# Binding along a strand edge of an acetyltransferase domain

An exposed β-strand edge poses an awkward chemical problem. Its backbone offers hydrogen bonds, but water satisfies those too, so a binder must also fit the aromatic and charged side chains around it. The target here was an N-acetyltransferase domain-containing protein from Ktedonobacterales.

Target sequence: MGGLWRDKQVRQYLGGVVSEEIVEKKLQWLQMHWDQAGFGQWTVYEKATGQIVGLCGLHHAHHTGDGIELSYEFYPAFWGKGIATEAAQTCLTQGFEQLGLERILVITQEANTASCRLAEKLGMRKIDRRWEWEAWQSIYELTREKFSV

Starting minibinder, 88 residues: GKSPSFFLVSPPPPDSGGKKENKVAEYVSPDSDSSFSKKELKKILKGLDKKIDDVKKNSDKYSKKTVKLLLNYLNSDKKIVEALLKKQ

Folding the sequences together gives this model.
């Protein structure tokens, strides 16, 4: 296995260290998504330190029927500081208010408790689970109606 | 008020001539000011310079393709920060 990002994500936590091959493929995917769709994942900087905190943003989900997904990958050093929540909330606002989306999903491994907790903190509700990429994925949903309340 | 503790930068466009601009967005809440301070921009620039230097010094640990891509991202971000700093 050539170190493809998806093949290694069972062992990766959001914000963890990734291999060179996974980094290359991720960066290429980010560029192409932004170019093709006009939105995507942002690089998140902490203003106080100038540090890169991670990636966060909206993108087309892997399966067409899932629509638009919010995904986030934050370095562990920034967990619990509130910055991840703030960045993710900004992305949700952009999706509902600027892109006119009716719902947004988070699809993440069930074992990734940090990612699941963030989805819950954002007000998202777990609506399903799916076996994919050799792990159970939790599917969280937030609708425009629920976001506005 | 409180300004956002973060800012967001989009990636540079793929190999399409390099003329498209990156997008910068700040989180704006009802209770915060979204402006960049000169001090914050200088810290960000210093961090970017360090990351660029680290990639160059460790270039033998990456493929040529990965080095080019990392530097493309970092230099693109640096140009945005430099432009914002000059407006101060």
């Amino acid at each position: 296995m050539g170190g493809l990002w998806r093949d290694k994500q069972v062992r990766q936590y959001l914000g963890g260290v990734v291999s060179e091959e996974i980094v290359e493929k991720k960066l290429q995917w980010l560029q192409m998504h932004w170019d093709q769709a006009g939105f995507g994942q942002w690089t998140v900087y902490e203003k106080a330190t100038g540090q890169i905190v991670g990636l966060c943003g909206l993108h087309h989900a892997h399966h067409t029927g899932d629509g638009i997904e919010l995904s986030y990958e934050f370095y562990p050093a920034f967990w619990g500081k509130g910055i991840a929540t703030e960045a993710a909330q900004t992305c949700l606002t952009q999706g509902f208010e600027q892109l006119g989306l009716e719902r947004i999903l988070v699809i993440t491994q069930e074992a990734n408790t940090a990612s699941c907790r963030l989805a819950e903190k954002l007000g998202m509700r777990k609506i399903d689970r799916r076996w994919e990429w050799e792990a159970w994925q939790s599917i969280y949903e937030l609708t425009r109606e629920k976001f506005s309340v | 008020g409180k300004s956002p503790s973060f800012f967001l930068v989009s990636p540079p466009p793929p190999d399409s001539g390099g003329k498209k601009e990156n997008k910068v967005a700040e989180y704006v809440s009802p209770d915060s000011d979204s402006s960049f301070s000169k001090k914050e921009l200088k810290k960000i620039l210093k961090g970017l310079d360090k990351k660029i230097d680290d990639v160059k010094k460790n270039s033998d640990k990456y493929s040529k393709k990965t080095v080019k891509l990392l530097l493309n991202y970092l230099n693109s971000d640096k140009k945005i920060v430099e432009a914002l700093l000059k407006k101060q």

Every structure described here was computed, and every gain, loss or lack of change was an estimate rather than a measurement.

At the start, binder Phe7 and Val9 paired with the backbone of target Tyr45 and Thr43. Binder helix 3 lay along the target's Lys47–Gly50 turn, and helix 4 reached the target helix bearing Glu24 and Leu27. Each design was compared with its parent, the best design up to that point.

## The strand ends and helix 4

The first design, S5P+P11N, was predicted to be strongly deleterious. Binder Ser5 had hydrogen-bonded to target Lys47 and Glu86, and Pro11 had rested against target Leu30, Gln31 and Trp34. Neither replacement held a steady contact and the binder shifted, perhaps because both ends of its strand had loosened.

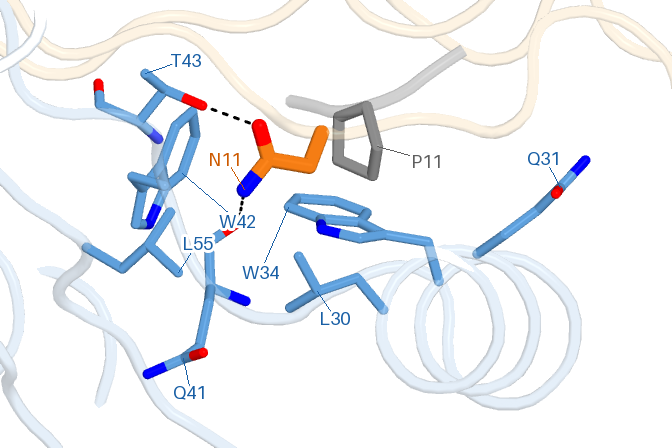
P11N near target Leu30, Gln31 and Trp34, with the old side chain gray, the new one orange and target residues blue. In every panel, a dashed line is a polar contact in that particular model; the discussion ignores those that don't recur across predictions.

F7V+S10M+P11N was also predicted to be strongly deleterious. Binder Phe7 had covered target Tyr45 and Lys47, and Ser10 had sat against target Trp34 and Trp42. With these changed along with Pro11, no reliable binding arrangement emerged, so there were no new contacts to inspect.

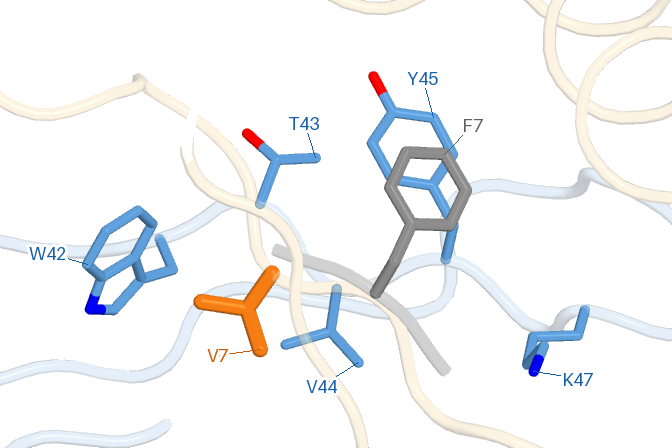
F7V beside target Tyr45 and Lys47.

In helix 4, L69E+D77E was predicted to be highly deleterious, and the binder's placement became uncertain. Binder Leu69 had lain against target Glu24 and Leu27, where a carboxylate would plausibly meet both like charge and a greasy surface. Lengthening Asp77 may also have disturbed its hydrogen bond to target Tyr45.

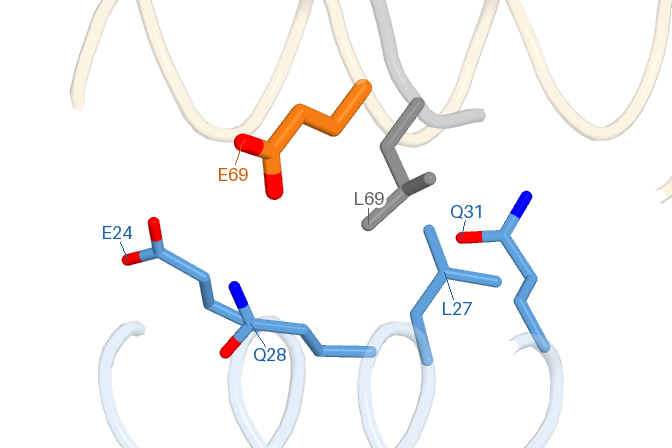
L69E among target Glu24, Leu27 and Gln28.

## Around the target's turn and Tyr45

K43R+G47N was predicted to be beneficial. Binder Arg43 kept the lysine's hydrogen bond to the target Ala48 backbone and added packing against that residue. Asn47 reached target Gly50, where the binder's glycine had made no steady contact. The pair probably fitted the turn more closely, and this design became the parent.

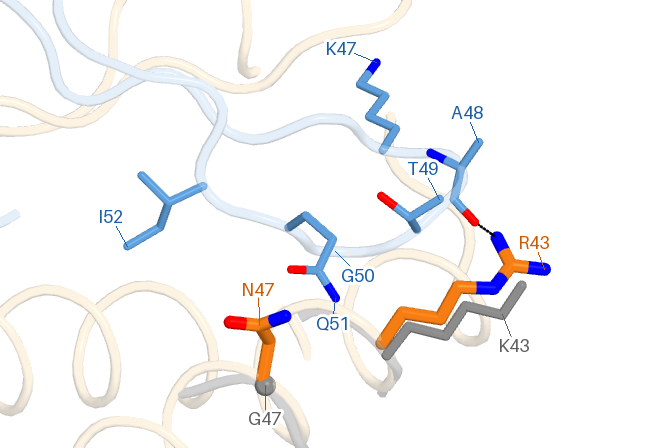
K43R and G47N along the target turn from Lys47 to Gly50.

For E40Y+R43Y, the predicted effect was strongly deleterious. Both binder tyrosines touched target Ala48, but position 43 lost its backbone hydrogen bond, and position 40 no longer offered a negative charge near target Lys47. Aromatic bulk seemed a poor substitute for these polar groups.

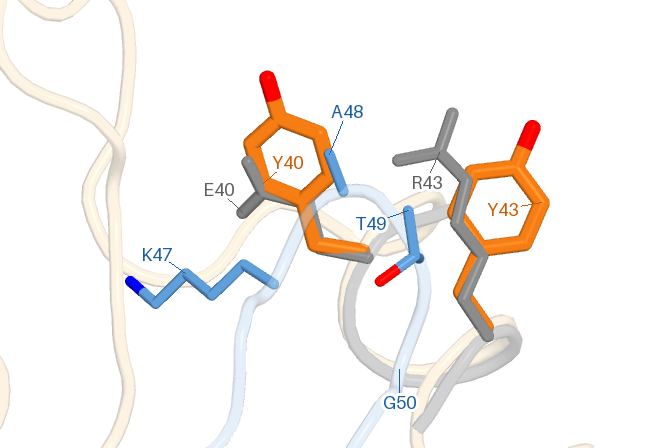
E40Y and R43Y beside target Lys47, Ala48 and Thr49.

F36P+D77H was predicted to be beneficial and was carried forward. Binder Pro36 lay against target Lys47, as the phenylalanine had. His77 preserved the hydrogen bond to target Tyr45 and also packed against target Thr43. A ring able to do both may suit this spot, although the two edits were not separated.

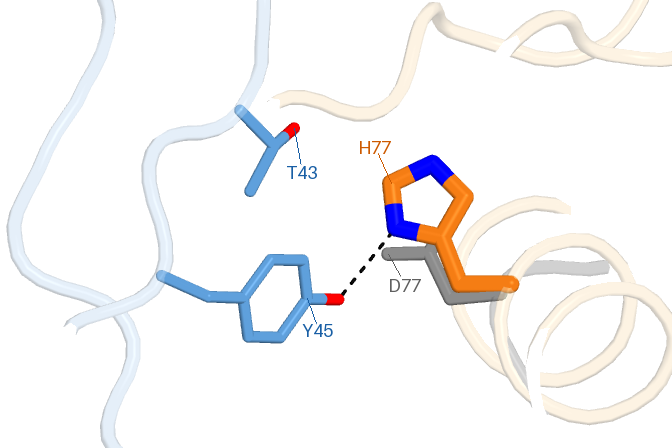
D77H next to target Thr43 and Tyr45.

## The flanks of the paired strand

S10M+I44Q was predicted to be severely deleterious, and the complex could not be modelled with confidence. Methionine may have crowded target Trp34 and Trp42, where the small binder serine had fitted. Glutamine, meanwhile, replaced the nonpolar cover that binder Ile44 had given target Tyr45 and Gly50.

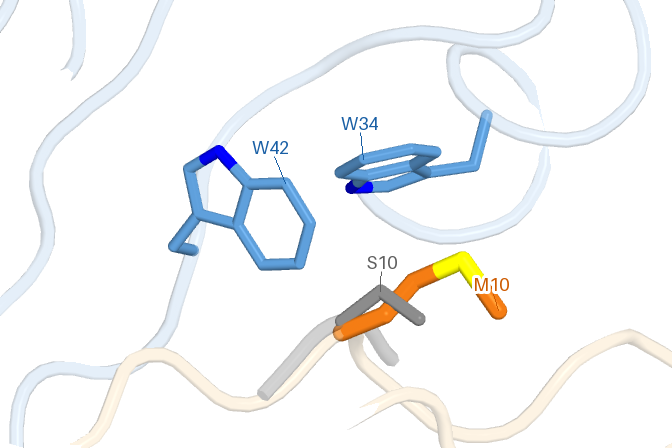
S10M beside target Trp34 and Trp42.

P14I+S34W came out as neutral in the prediction, so the parent stayed. Binder Ile14 added target Met32 to the proline's contacts with Gln31 and Asp35. Binder Trp34 kept a backbone hydrogen bond to target Lys47 and reached target Thr90. Packing lost at binder Pro12 and Val28 may have offset these additions.

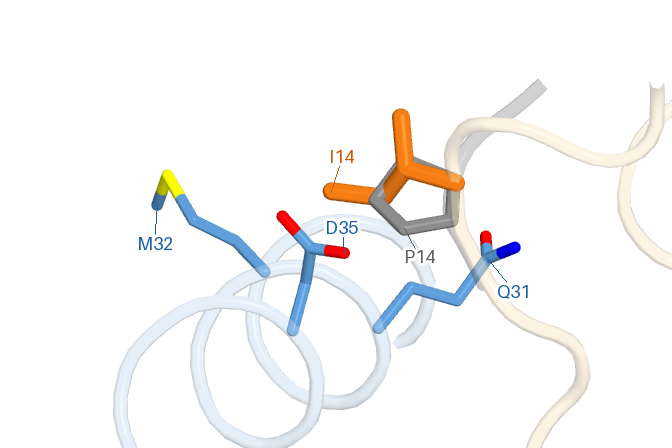
P14I near target Gln31, Met32 and Asp35.

F6Q+T66H was predicted to be strongly deleterious, leaving no dependable model of the complex. Binder Phe6 had nestled against target Ile83, Glu86, Ala87 and Thr90, a largely nonpolar patch that glutamine would probably cover poorly. Binder Thr66 had only grazed target Glu20 and Glu24, but the bulkier histidine could also have contributed.

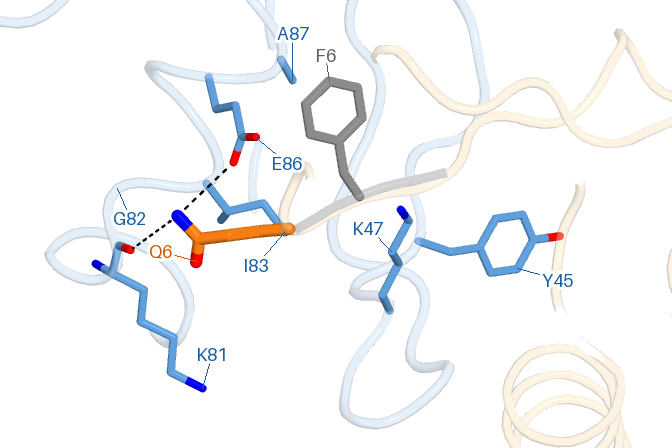
F6Q beside target Ile83, Glu86 and Ala87.

R43K+L74M was predicted to be neutral and was not kept. Binder Lys43 still hydrogen-bonded to the target Ala48 backbone, while Met74 gave up the leucine's marginal contact with target Ile52. Either long, basic side chain appeared able to serve the turn.

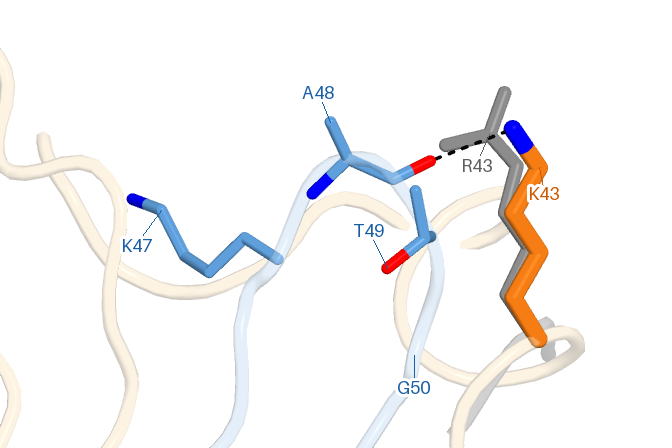
R43K against target Ala48 and Thr49.

The prediction for F7V+P11N+Y62M was neutral too, and the parent was unchanged. Binder Val7 retained backbone pairing with target Tyr45, but its side chain now touched target Lys47 instead. Asn11 packed against target Leu30 and Trp34 and hydrogen-bonded to target Thr43 and the Gln41 backbone. Binder Met62 left target Arg6 and only brushed Glu20. Gains and losses may have balanced, but valine at 7 and asparagine at 11 could evidently be accommodated.

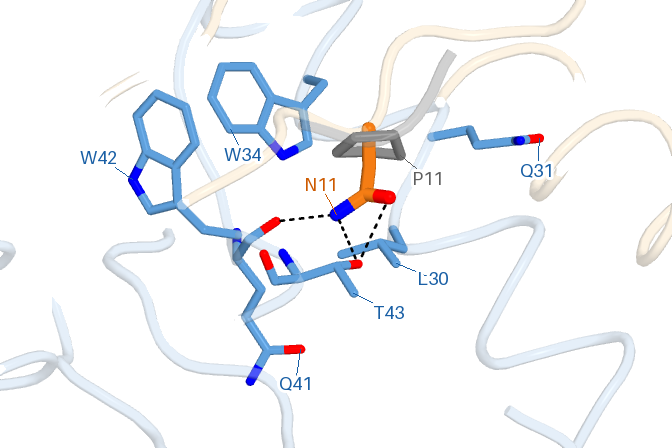
P11N among target Leu30, Trp34, Gln41 and Thr43.

## Target Lys47 and the neighbouring surfaces

E40L+Y62N was predicted to be strongly deleterious. Binder Leu40 still touched target Lys47 but lacked the complementary charge, and binder Ser34 and Pro36 lost their contacts with that lysine. Binder Asn62 gave up packing against target Arg6, yet so had methionine in a neutral design. Suspicion therefore leaned toward the loss of Glu40.

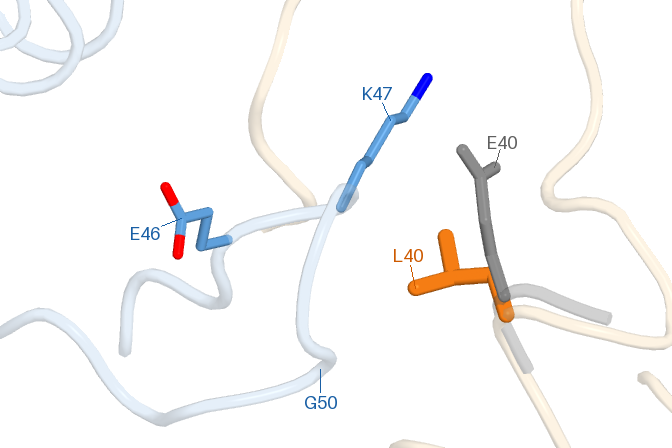
E40L near target Glu46 and Lys47.

With S5G+Y73G, the prediction was again strongly deleterious, and the binder found no well-defined position. Binder Ser5 had hydrogen-bonded to target Lys47 and Glu86, while Tyr73 had packed against target Leu27 and hydrogen-bonded to Thr43. Glycines removed both side chains and probably made the loop and helix more flexible.

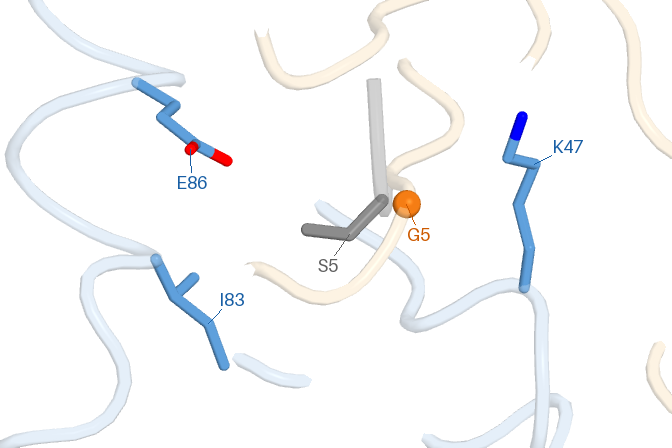
S5G near target Lys47 and Glu86.

S5N+S34K+H77N was predicted to be deleterious, though less severely. Binder Asn5 kept backbone pairing with target Lys47 but lost target Glu86. Binder Lys34 lost the serine's backbone bond to that lysine, possibly through charge repulsion. Asn77 still hydrogen-bonded to target Tyr45 but no longer packed against Thr43.

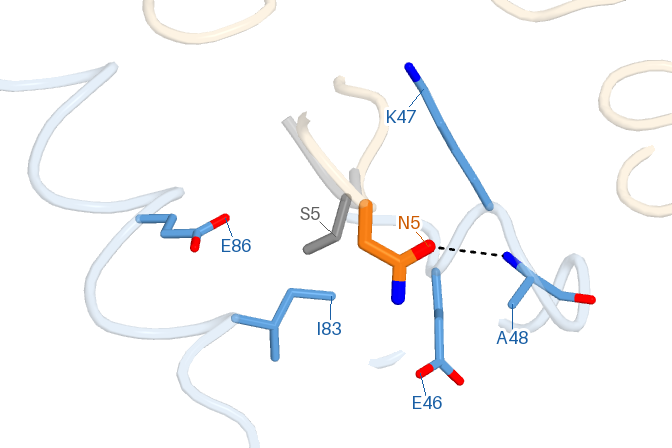
S5N beside target Lys47 and Glu86.

S5P+P11N+P36T was predicted to be beneficial and became the parent. Binder Pro5 kept backbone pairing with target Lys47 and packed against target Glu86, while Thr36 stayed against the lysine. Asn11 again hydrogen-bonded to target Gln41 and Thr43 while touching Leu30 and Trp34. S5P+P11N had been strongly deleterious in the starting design, so its effect apparently depended on the intervening edits, on Thr36, or on both.

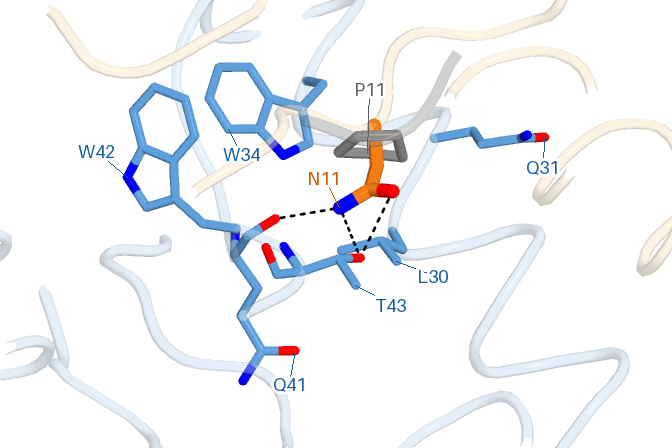
P11N with target Leu30, Trp34, Gln41 and Thr43.

## The target's aromatic residues and Glu24

S10F+K65R+L69Y was predicted to be strongly deleterious. Binder Arg65 formed a salt bridge with target Glu24, and Tyr69 kept contact with Glu24 and Leu27 but lost Gln28. The binder shifted, however, and Phe10 lay against target Lys47 rather than Trp34 and Trp42. As with methionine, a large residue at position 10 may not have fitted.

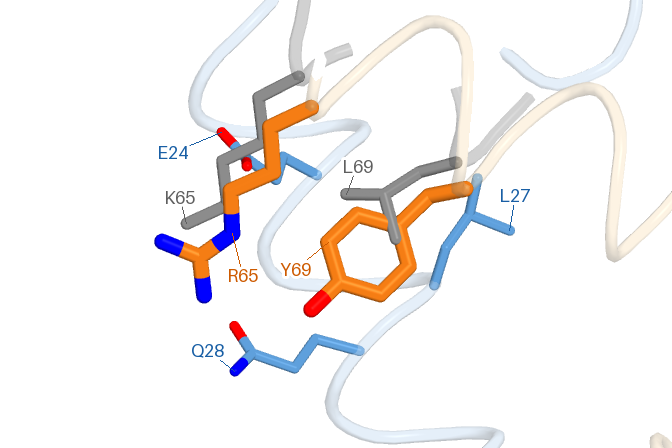
K65R and L69Y facing target Glu24, Leu27 and Gln28.

K39E+L48I was predicted to be neutral and was set aside. Binder position 39 made no steady target contact with either charge, and Ile48 lay against target Tyr45 as leucine had, consistent with a conservative exchange.

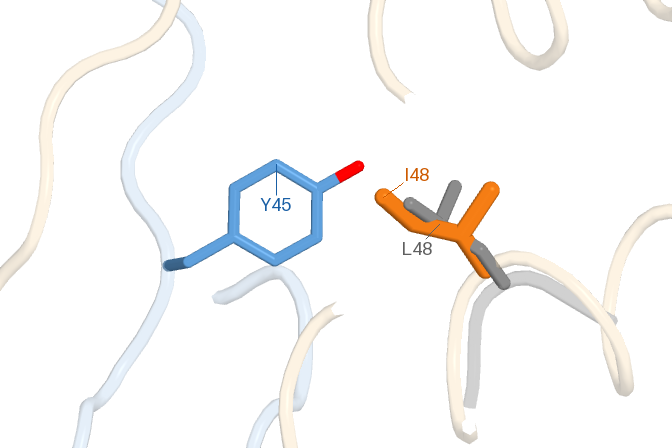
L48I against target Tyr45.

## The interface as a whole

The best design carried S5P+P11N+F36T+K43R+G47N+D77H. It was predicted to be far better than the start, with a confidently modelled interface.

Final sequence: GKSPPFFLVSNPPPDSGGKKENKVAEYVSPDSDSSTSKKELKRILKNLDKKIDDVKKNSDKYSKKTVKLLLNYLNSHKKIVEALLKKQ

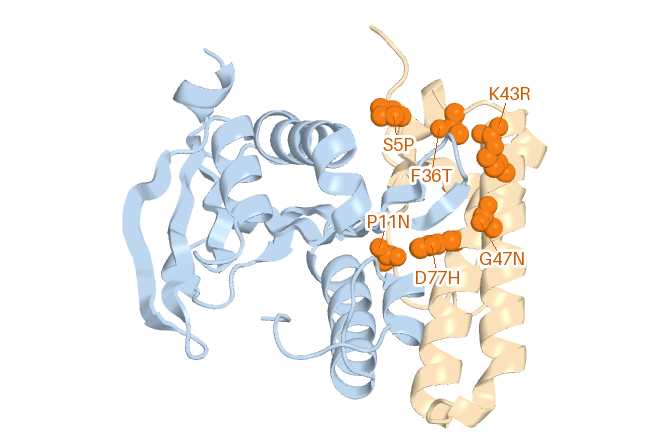
The final complex, with the target pale blue, the binder pale orange and side chains that differ from the start as orange spheres.

Because edits always came in groups, preferences at single positions remained inferences. The predictions favored a binder strand paired with target Thr43 and Tyr45, with a nonpolar ring at binder position 6 against target Ala87 and Thr90. They favored a small residue at binder position 10 beside the target tryptophans and, in the right setting, proline at 5 and a hydrogen-bonding asparagine at 11.

Around the target's turn, the favored binder residues were an acid at 40, a long basic side chain at 43 and asparagine at 47. Target Tyr45 was best served by aliphatic residues at binder positions 44 and 48 and histidine at 77, and target Leu27 by binder Leu69 and Tyr73.

The predictions argued against bulk at binder position 10, polar replacements at 6 or 44, loss of the acid at 40, an acid or tyrosine at 69, and glycines at 5 and 73. New contacts alone were a poor guide, since designs that added them while giving up established ones often fared no better.